Nanobody variants against a DUF86 domain-containing protein

The target is a DUF86 domain-containing protein from Thermococci, or possibly one domain of it. Its site is mostly helical. Acidic residues flank a stretch of basic and hydrophobic side chains, and a short loop completes the surface.

Target sequence: MKIKELLELVDEAIANVKIAIVSNKQRIFESPHTSWEFTKRSLELEDELDRLNKIKDYLSSFEPEEDAEKKFSKEELEELLEYLTLLREMRTHEF

Starting nanobody: QVQLVESGGGVVQPGRSLRLSCAASGFTLILFNTGWYRQAPGKQRELVASIEGFGDSTNYADSVKGRFTISRDNSKNTMYLQMNSLKPEDTAVYYCAKKKGFSSSSTEFYWGQGTQVTVSS

Predicted starting complex, target first:
Amino acid sequence: MKIKELLELVDEAIANVKIAIVSNKQRIFESPHTSWEFTKRSLELEDELDRLNKIKDYLSSFEPEEDAEKKFSKEELEELLEYLTLLREMRTHEF
Amino acid sequence: QVQLVESGGGVVQPGRSLRLSCAASGFTLILFNTGWYRQAPGKQRELVASIEGFGDSTNYADSVKGRFTISRDNSKNTMYLQMNSLKPEDTAVYYCAKKKGFSSSSTEFYWGQGTQVTVSS
């Protein structure tokens, strides 16, 4: 797997988290009596977005055509891919 | 295989300093949320200081703010805790920890074996 392919997955996760943030803010306007729960969720999603931006910055320090297996252990790469996949699927499940 | 090995503990007088080290192997220290915890006899393990993966963002327990400093040396894959102005209430076993995975919601950690810090006159 190339670094550029990881960056594509990160960009997809960023896009999905941004959509989830917008969708969750819409629910705050539609359900004012439960707005604290949606506010807490929005803060959690903003934390995940911040982490994704940091991961993107780190990966962008490598050459796009480099093998990710040379920069990450097998276990590290598996953990990263699991995280990115969960964030992609989280958007799907929220709608 | 993830390993965390603490060192630098000891017996010191109040007002003195110690520097703890955590040598990490089996993972790249700067990629993960890591930190220092402590446990005094008969008490629950508590956060002392943490540092976020992929950045320099740190967090400290109120009881140690301004006295303790967490840091990393990426070339040695080692995390440090500089403990200044030590007090008797800082007496505990100090553990370094690595959060599993990248998710902010993970509650699982790898732990070191601990190093004893004793502050007494």

All structures and binding outcomes here are computed predictions, and none is measured in an experiment. Numbering runs sequentially along each chain and follows no antibody scheme. Every swap is made in the binder, whose binding loops are CDR1, CDR2 and CDR3. Each design is built on and compared with the parent, the best design so far.

1. Problem: In which direction does F to E at position 54, in CDR2, push binding? Solution: Nowhere much; predicted binding stays put. The phenylalanine rests against target K54, I55 and Y58, whereas glutamate only grazes target K54. Contacts shift elsewhere, and new ones, such as binder L31 against target I55, may offset the loss. The parent stays.

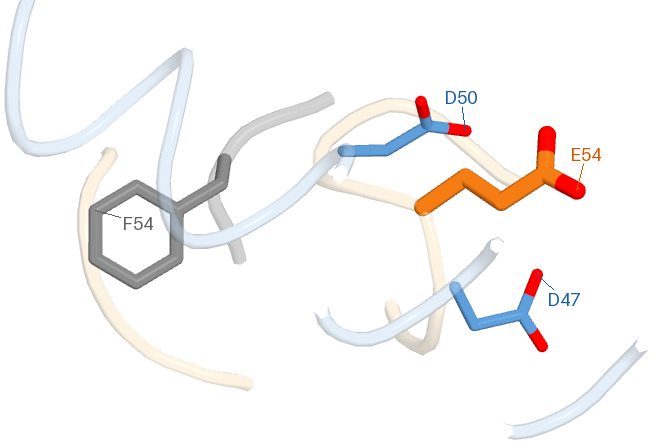
F to E at position 54 near target D47 and D50, with the old binder laid onto the new pose, the old side chain gray, the new one orange and target residues blue. Dashes in these pictures mark polar contacts in a single prediction; some don't hold up in repeat predictions, and the text doesn't count them.

2. Problem: Is L to Y at position 31, in CDR1, with F to W at position 54 an upgrade? Solution: No, it is a predicted sideways move. Tyrosine keeps leucine's packing against target Y58 and F72, reaches E76 and hydrogen-bonds to Y58. Tryptophan extends the old packing to target R51. Binder S104, however, loses its hydrogen bonds to target E48, which may cancel any gain. Neither swap is kept.

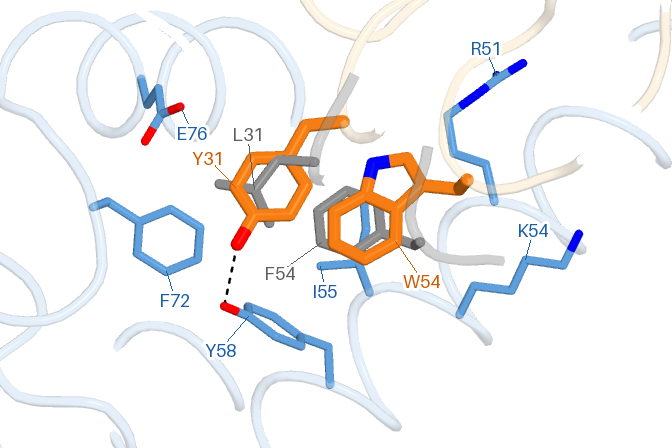
L to Y at position 31 and F to W at position 54, with target R51, K54, I55, Y58, F72 and E76.

3. Problem: Would L to S at position 31 leave binding unaffected? Solution: No, binding is predicted to drop. Leucine lies against the rings of target Y58 and F72, which small, polar serine probably cannot cover. The variant cannot be placed reliably on the target, so its contacts are unknown. Leucine stays.

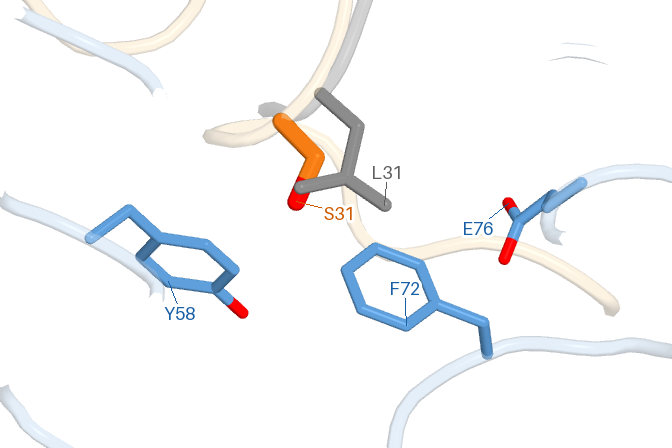
L to S at position 31, with target Y58, F72 and E76.

4. Problem: Is T to E at position 28, in CDR1, bad news for binding? Solution: No, the prediction is neither good nor bad. Threonine hydrogen-bonds to target E76 through both backbone and side chain. Glutamate keeps only the backbone bond, which suggests that the threonine hydroxyl adds little. The parent is unchanged.

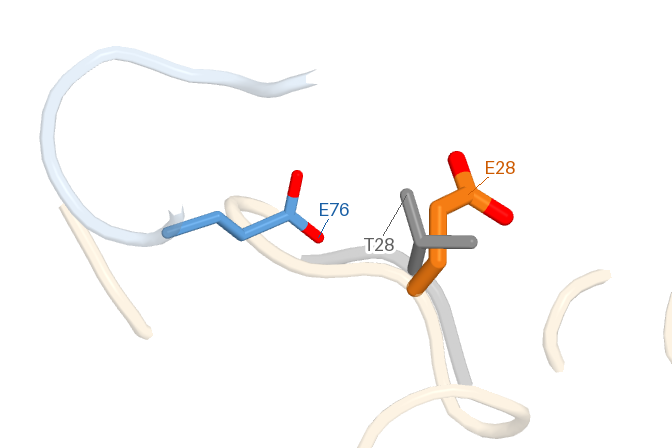
T to E at position 28, with target E76.

5. Problem: Which way does binding move with F to E at position 32, in CDR1, and F to Y at position 102, in CDR3? Solution: Downward, by prediction. In the parent, F32 leans on target E76, and binder F102 nestles against target E79, L80 and Y83. The variant has no trustworthy placement. Repulsion between acids or an awkwardly buried hydroxyl could be responsible, and both swaps are dropped.

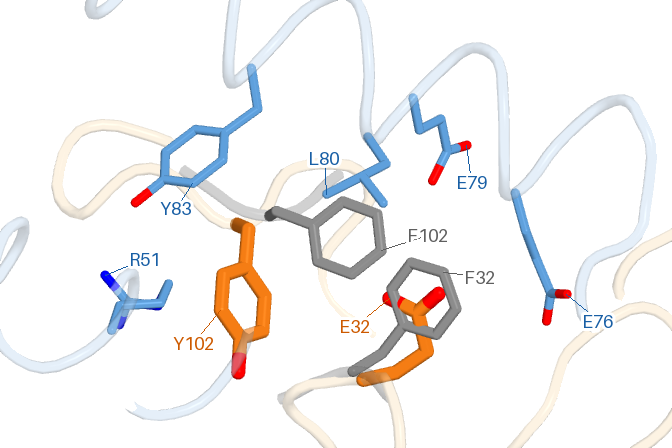
F to E at position 32 and F to Y at position 102, laid onto the parent's pose, with target R51, E76, E79, L80 and Y83.

6. Problem: Is F to L at position 54 with S to P at position 104, in CDR3, an upgrade? Solution: Yes, it is a large predicted upgrade. Leucine preserves the packing against target K54, I55 and Y58. Proline trades serine's hydrogen bonds to target E48 for close contact with D47, E48 and R51, and may stiffen the loop. The backbones of binder L31 and G53 also gain hydrogen bonds to target R51. Neither swap can be credited alone, and both enter the new parent.

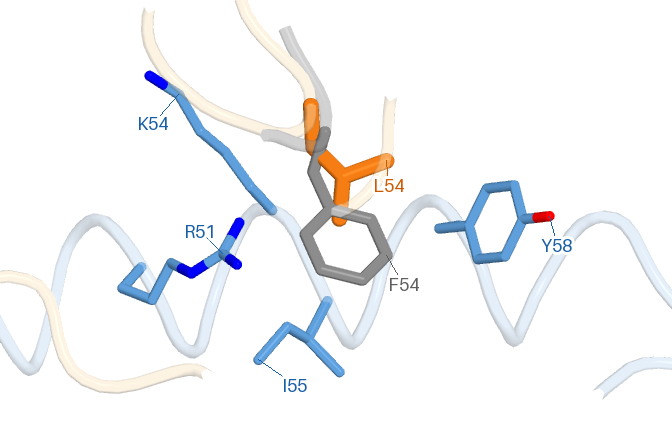
F to L at position 54, with target R51, K54, I55 and Y58.

7. Problem: Is it true that L to F at position 29, in CDR1, leaves binding unaffected? Solution: No, predicted binding falls sharply. Leucine has no consistent contact with the target and the variant's placement is uncertain, so contacts do not explain the result. Perhaps the larger ring disturbs the packing that shapes CDR1. Leucine is retained.

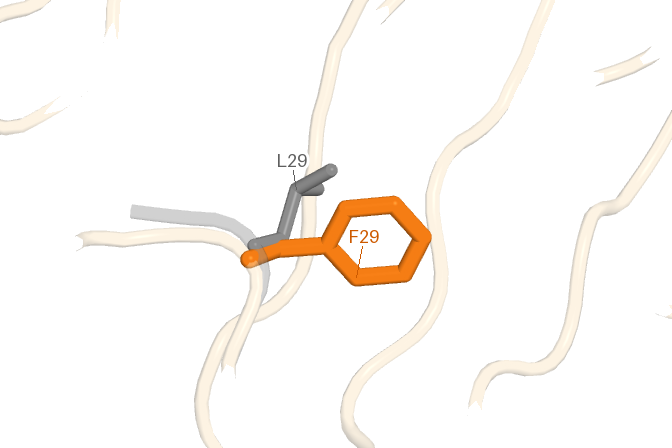
L to F at position 29, with no target residue near enough to draw.

8. Problem: Does T to R at position 28 spell trouble for binding? Solution: No, the prediction is good news. Arginine keeps the backbone bond to target E76 and replaces threonine's side-chain hydrogen bond with a salt bridge. It also hydrogen-bonds to target Y58 and the K71 backbone, so its reach may matter as well as its charge. Binder L31 and F32 gain packing against target E76 and E79, respectively. This design becomes the parent.

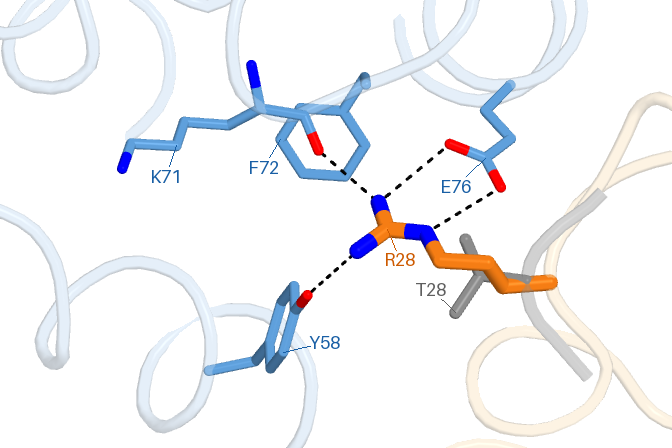
T to R at position 28, with target Y58, K71, F72 and E76.

9. Problem: Where do N to D at position 33, in CDR1, and S to Y at position 105, in CDR3, push binding? Solution: Upward, as computed. Asparagine merely brushes target R51, whereas aspartate forms a salt bridge with it. Binder E52 now does so too, although the backbone bonds from binder L31 and G53 disappear. Tyrosine exchanges serine's hydrogen bond to target E48 for one to D47, and lies along E44 and D47. Charge pairing and broader coverage may each help, and both swaps are carried forward.

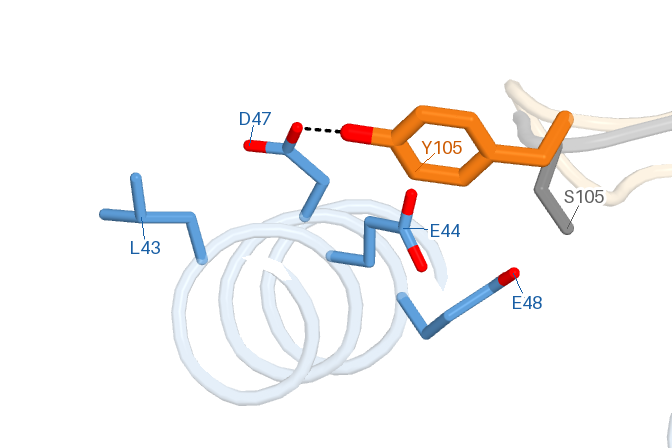
S to Y at position 105, with target L43, E44, D47 and E48.

10. Problem: Does R to Y at position 28 with S to D at position 103, in CDR3, improve on the parent? Solution: No, it is a predicted downgrade. Of arginine's contacts, tyrosine retains only the backbone bond to target E76. Aspartate still touches target Y83, but puts a negative charge beside target E48, where serine makes a hydrogen bond. Either change could account for the decline, and neither is kept.

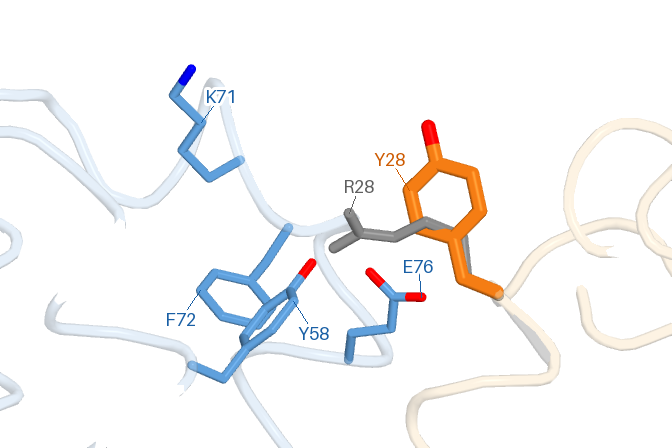
R to Y at position 28, with target Y58, K71, F72 and E76.

11. Problem: Would binding be unaffected by F to K at position 32 with L to W at position 54? Solution: No, a steep drop is predicted. Lysine gains a salt bridge to target E79 but gives up the ring's packing against E76 and E79. Tryptophan spreads beyond leucine's contacts to target R51, F72 and L80, while binder Q1, G26 and R28 lose hydrogen bonds. Its tolerance in design 2 casts suspicion on lysine, though the surrounding sequence differs. The parent stands.

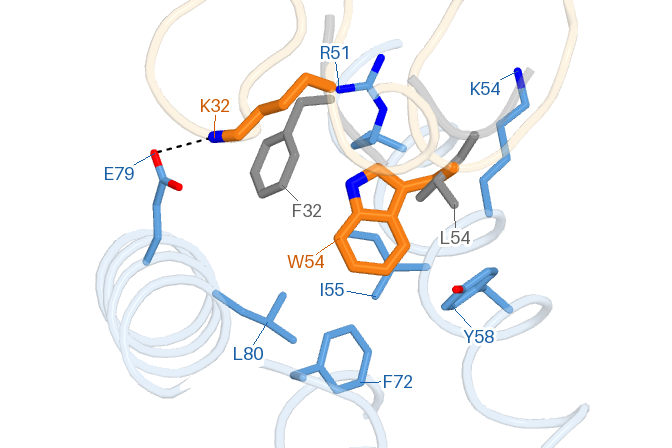
F to K at position 32 and L to W at position 54, with target R51, K54, I55, Y58, F72, E79 and L80.

12. Problem: Is F to R at position 32 with E to Q at position 52, in CDR2, bad news? Solution: Yes, modelled binding weakens. Arginine replaces the ring's packing with a salt bridge to target E79. Glutamine removes a like charge near target D50, but trades salt bridges with target R51 and K54 for a hydrogen bond to K54. The losses appear to outweigh the gains, and both swaps are set aside.

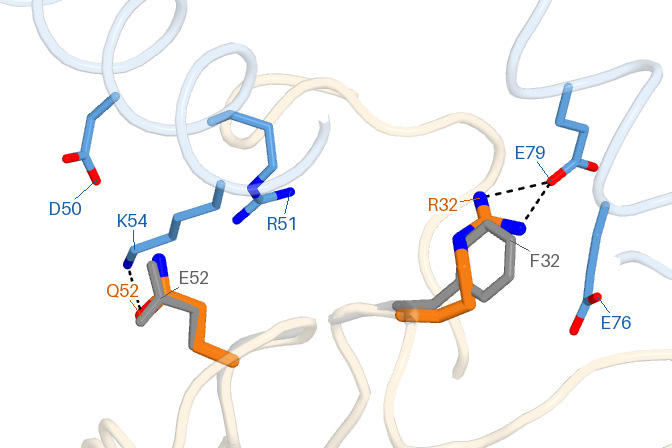
F to R at position 32 and E to Q at position 52, with target D50, R51, K54, E76 and E79.

13. Problem: In which direction does R to Q at position 28 move binding? Solution: Neither; it is expected to stay about level. Glutamine loses the salt bridge to target E76 and the bond to Y58, yet hydrogen-bonds to E76 and the K71 backbone. A long hydrogen-bond donor seems sufficient here, even without charge. The parent keeps arginine.

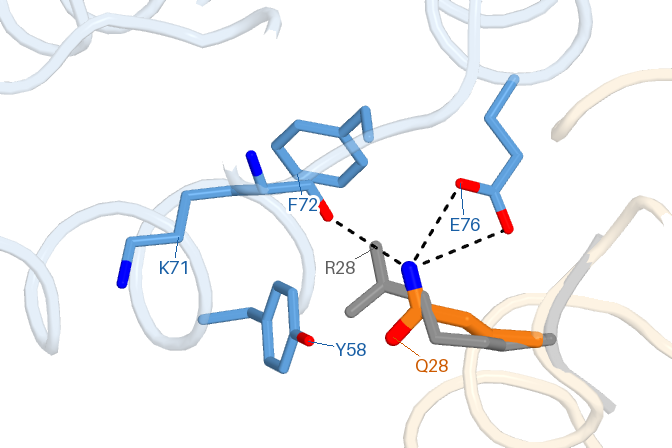
R to Q at position 28, with target Y58, K71, F72 and E76.

14. Problem: Is L to M at position 31 with K to H at position 100, in CDR3, a step up? Solution: No, the predicted step is sideways. Methionine covers target Y58, F72 and E76 as leucine does, in keeping with their similar hydrophobic character. Lysine hardly reaches target E79 and E82, while histidine rests on the former and hydrogen-bonds to the latter. Binder P104 loses contact with target E48, possibly evening things out. Neither swap is adopted.

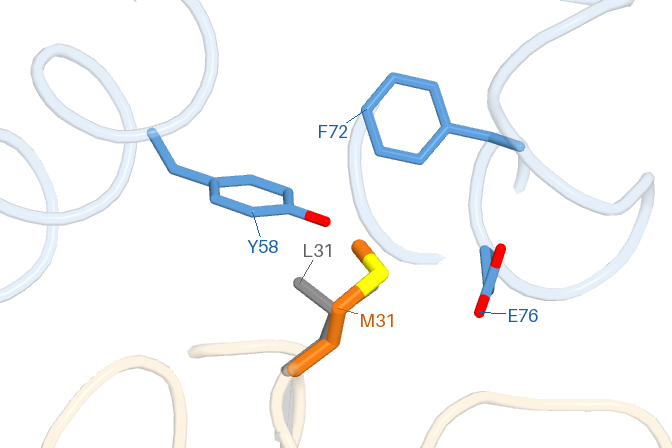
L to M at position 31, with target Y58, F72 and E76.

15. Problem: Do R to K at position 28 and F to W at position 32 leave binding as it is? Solution: No, computed binding drops. Lysine keeps arginine's links to target K71 and E76 but misses Y58. Tryptophan retains the packing against target E76 and E79 and adds a hydrogen bond to E76. Binder L31 and F102, however, lose contact with target E76 and E79, respectively. The larger ring may crowd its neighbors, but neither swap is tested alone. Both are discarded.

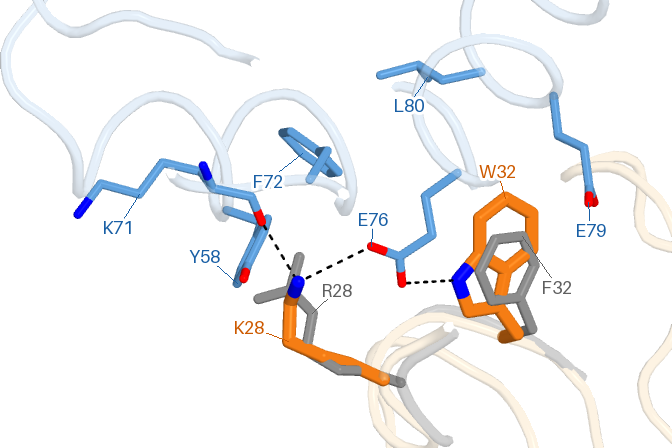
R to K at position 28 and F to W at position 32, with target Y58, K71, F72, E76, E79 and L80.

16. Problem: Is D to N at position 33 with S to G at position 103 bad news for binding? Solution: Yes, the prediction worsens. Asparagine forfeits the salt bridge to target R51, and binder E52 loses its bridges to target R51 and K54. Glycine gives up serine's hydrogen bond to target E48 and only skims Y83. Weaker charge pairing and a looser CDR3 are both plausible causes. The parent remains.

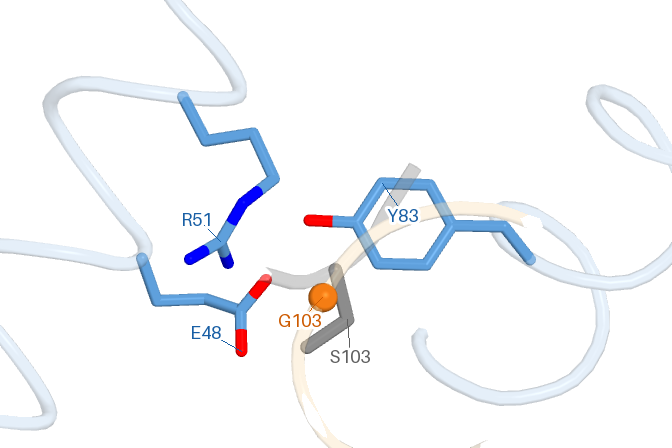
S to G at position 103, with target E48, R51 and Y83.

The best overall is design 9, which is predicted to bind far better than the start and has a confidently modelled interface. It carries T to R at position 28, N to D at position 33, F to L at position 54, S to P at position 104 and S to Y at position 105.

Final sequence: QVQLVESGGGVVQPGRSLRLSCAASGFRLILFDTGWYRQAPGKQRELVASIEGLGDSTNYADSVKGRFTISRDNSKNTMYLQMNSLKPEDTAVYYCAKKKGFSPYSTEFYWGQGTQVTVSS

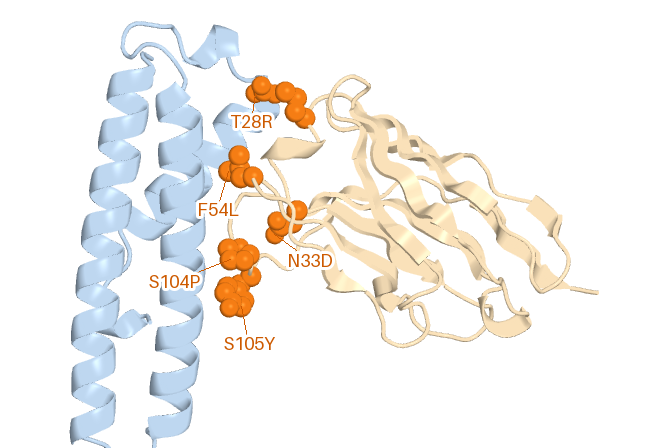
The final complex, with the target pale blue, the binder pale orange and side chains that differ from the start as orange spheres.

In the binder's CDR1, the predictions favor a long hydrogen-bond donor, R or Q, at position 28 to reach target K71 and E76. Position 31 suits a sizable hydrophobic side chain against target Y58 and F72, and position 32 suits phenylalanine against target E76 and E79. They also favor acids at binder positions 33 and 52, facing the basic patch of target R51 and K54. Binder position 54 appears tolerant, with leucine in the best design. In CDR3, the favored arrangement sets binder F102 against target I55, L80 and Y83, and binder S103, P104 and Y105 along the helix bearing target E44, D47 and E48.

The predictions argue against serine at binder position 31 and phenylalanine at position 29. With less certainty, because the swaps come in pairs, they also discourage charge or extra bulk at position 32, aspartate or glycine at position 103, and neutralizing the acids at positions 33 and 52.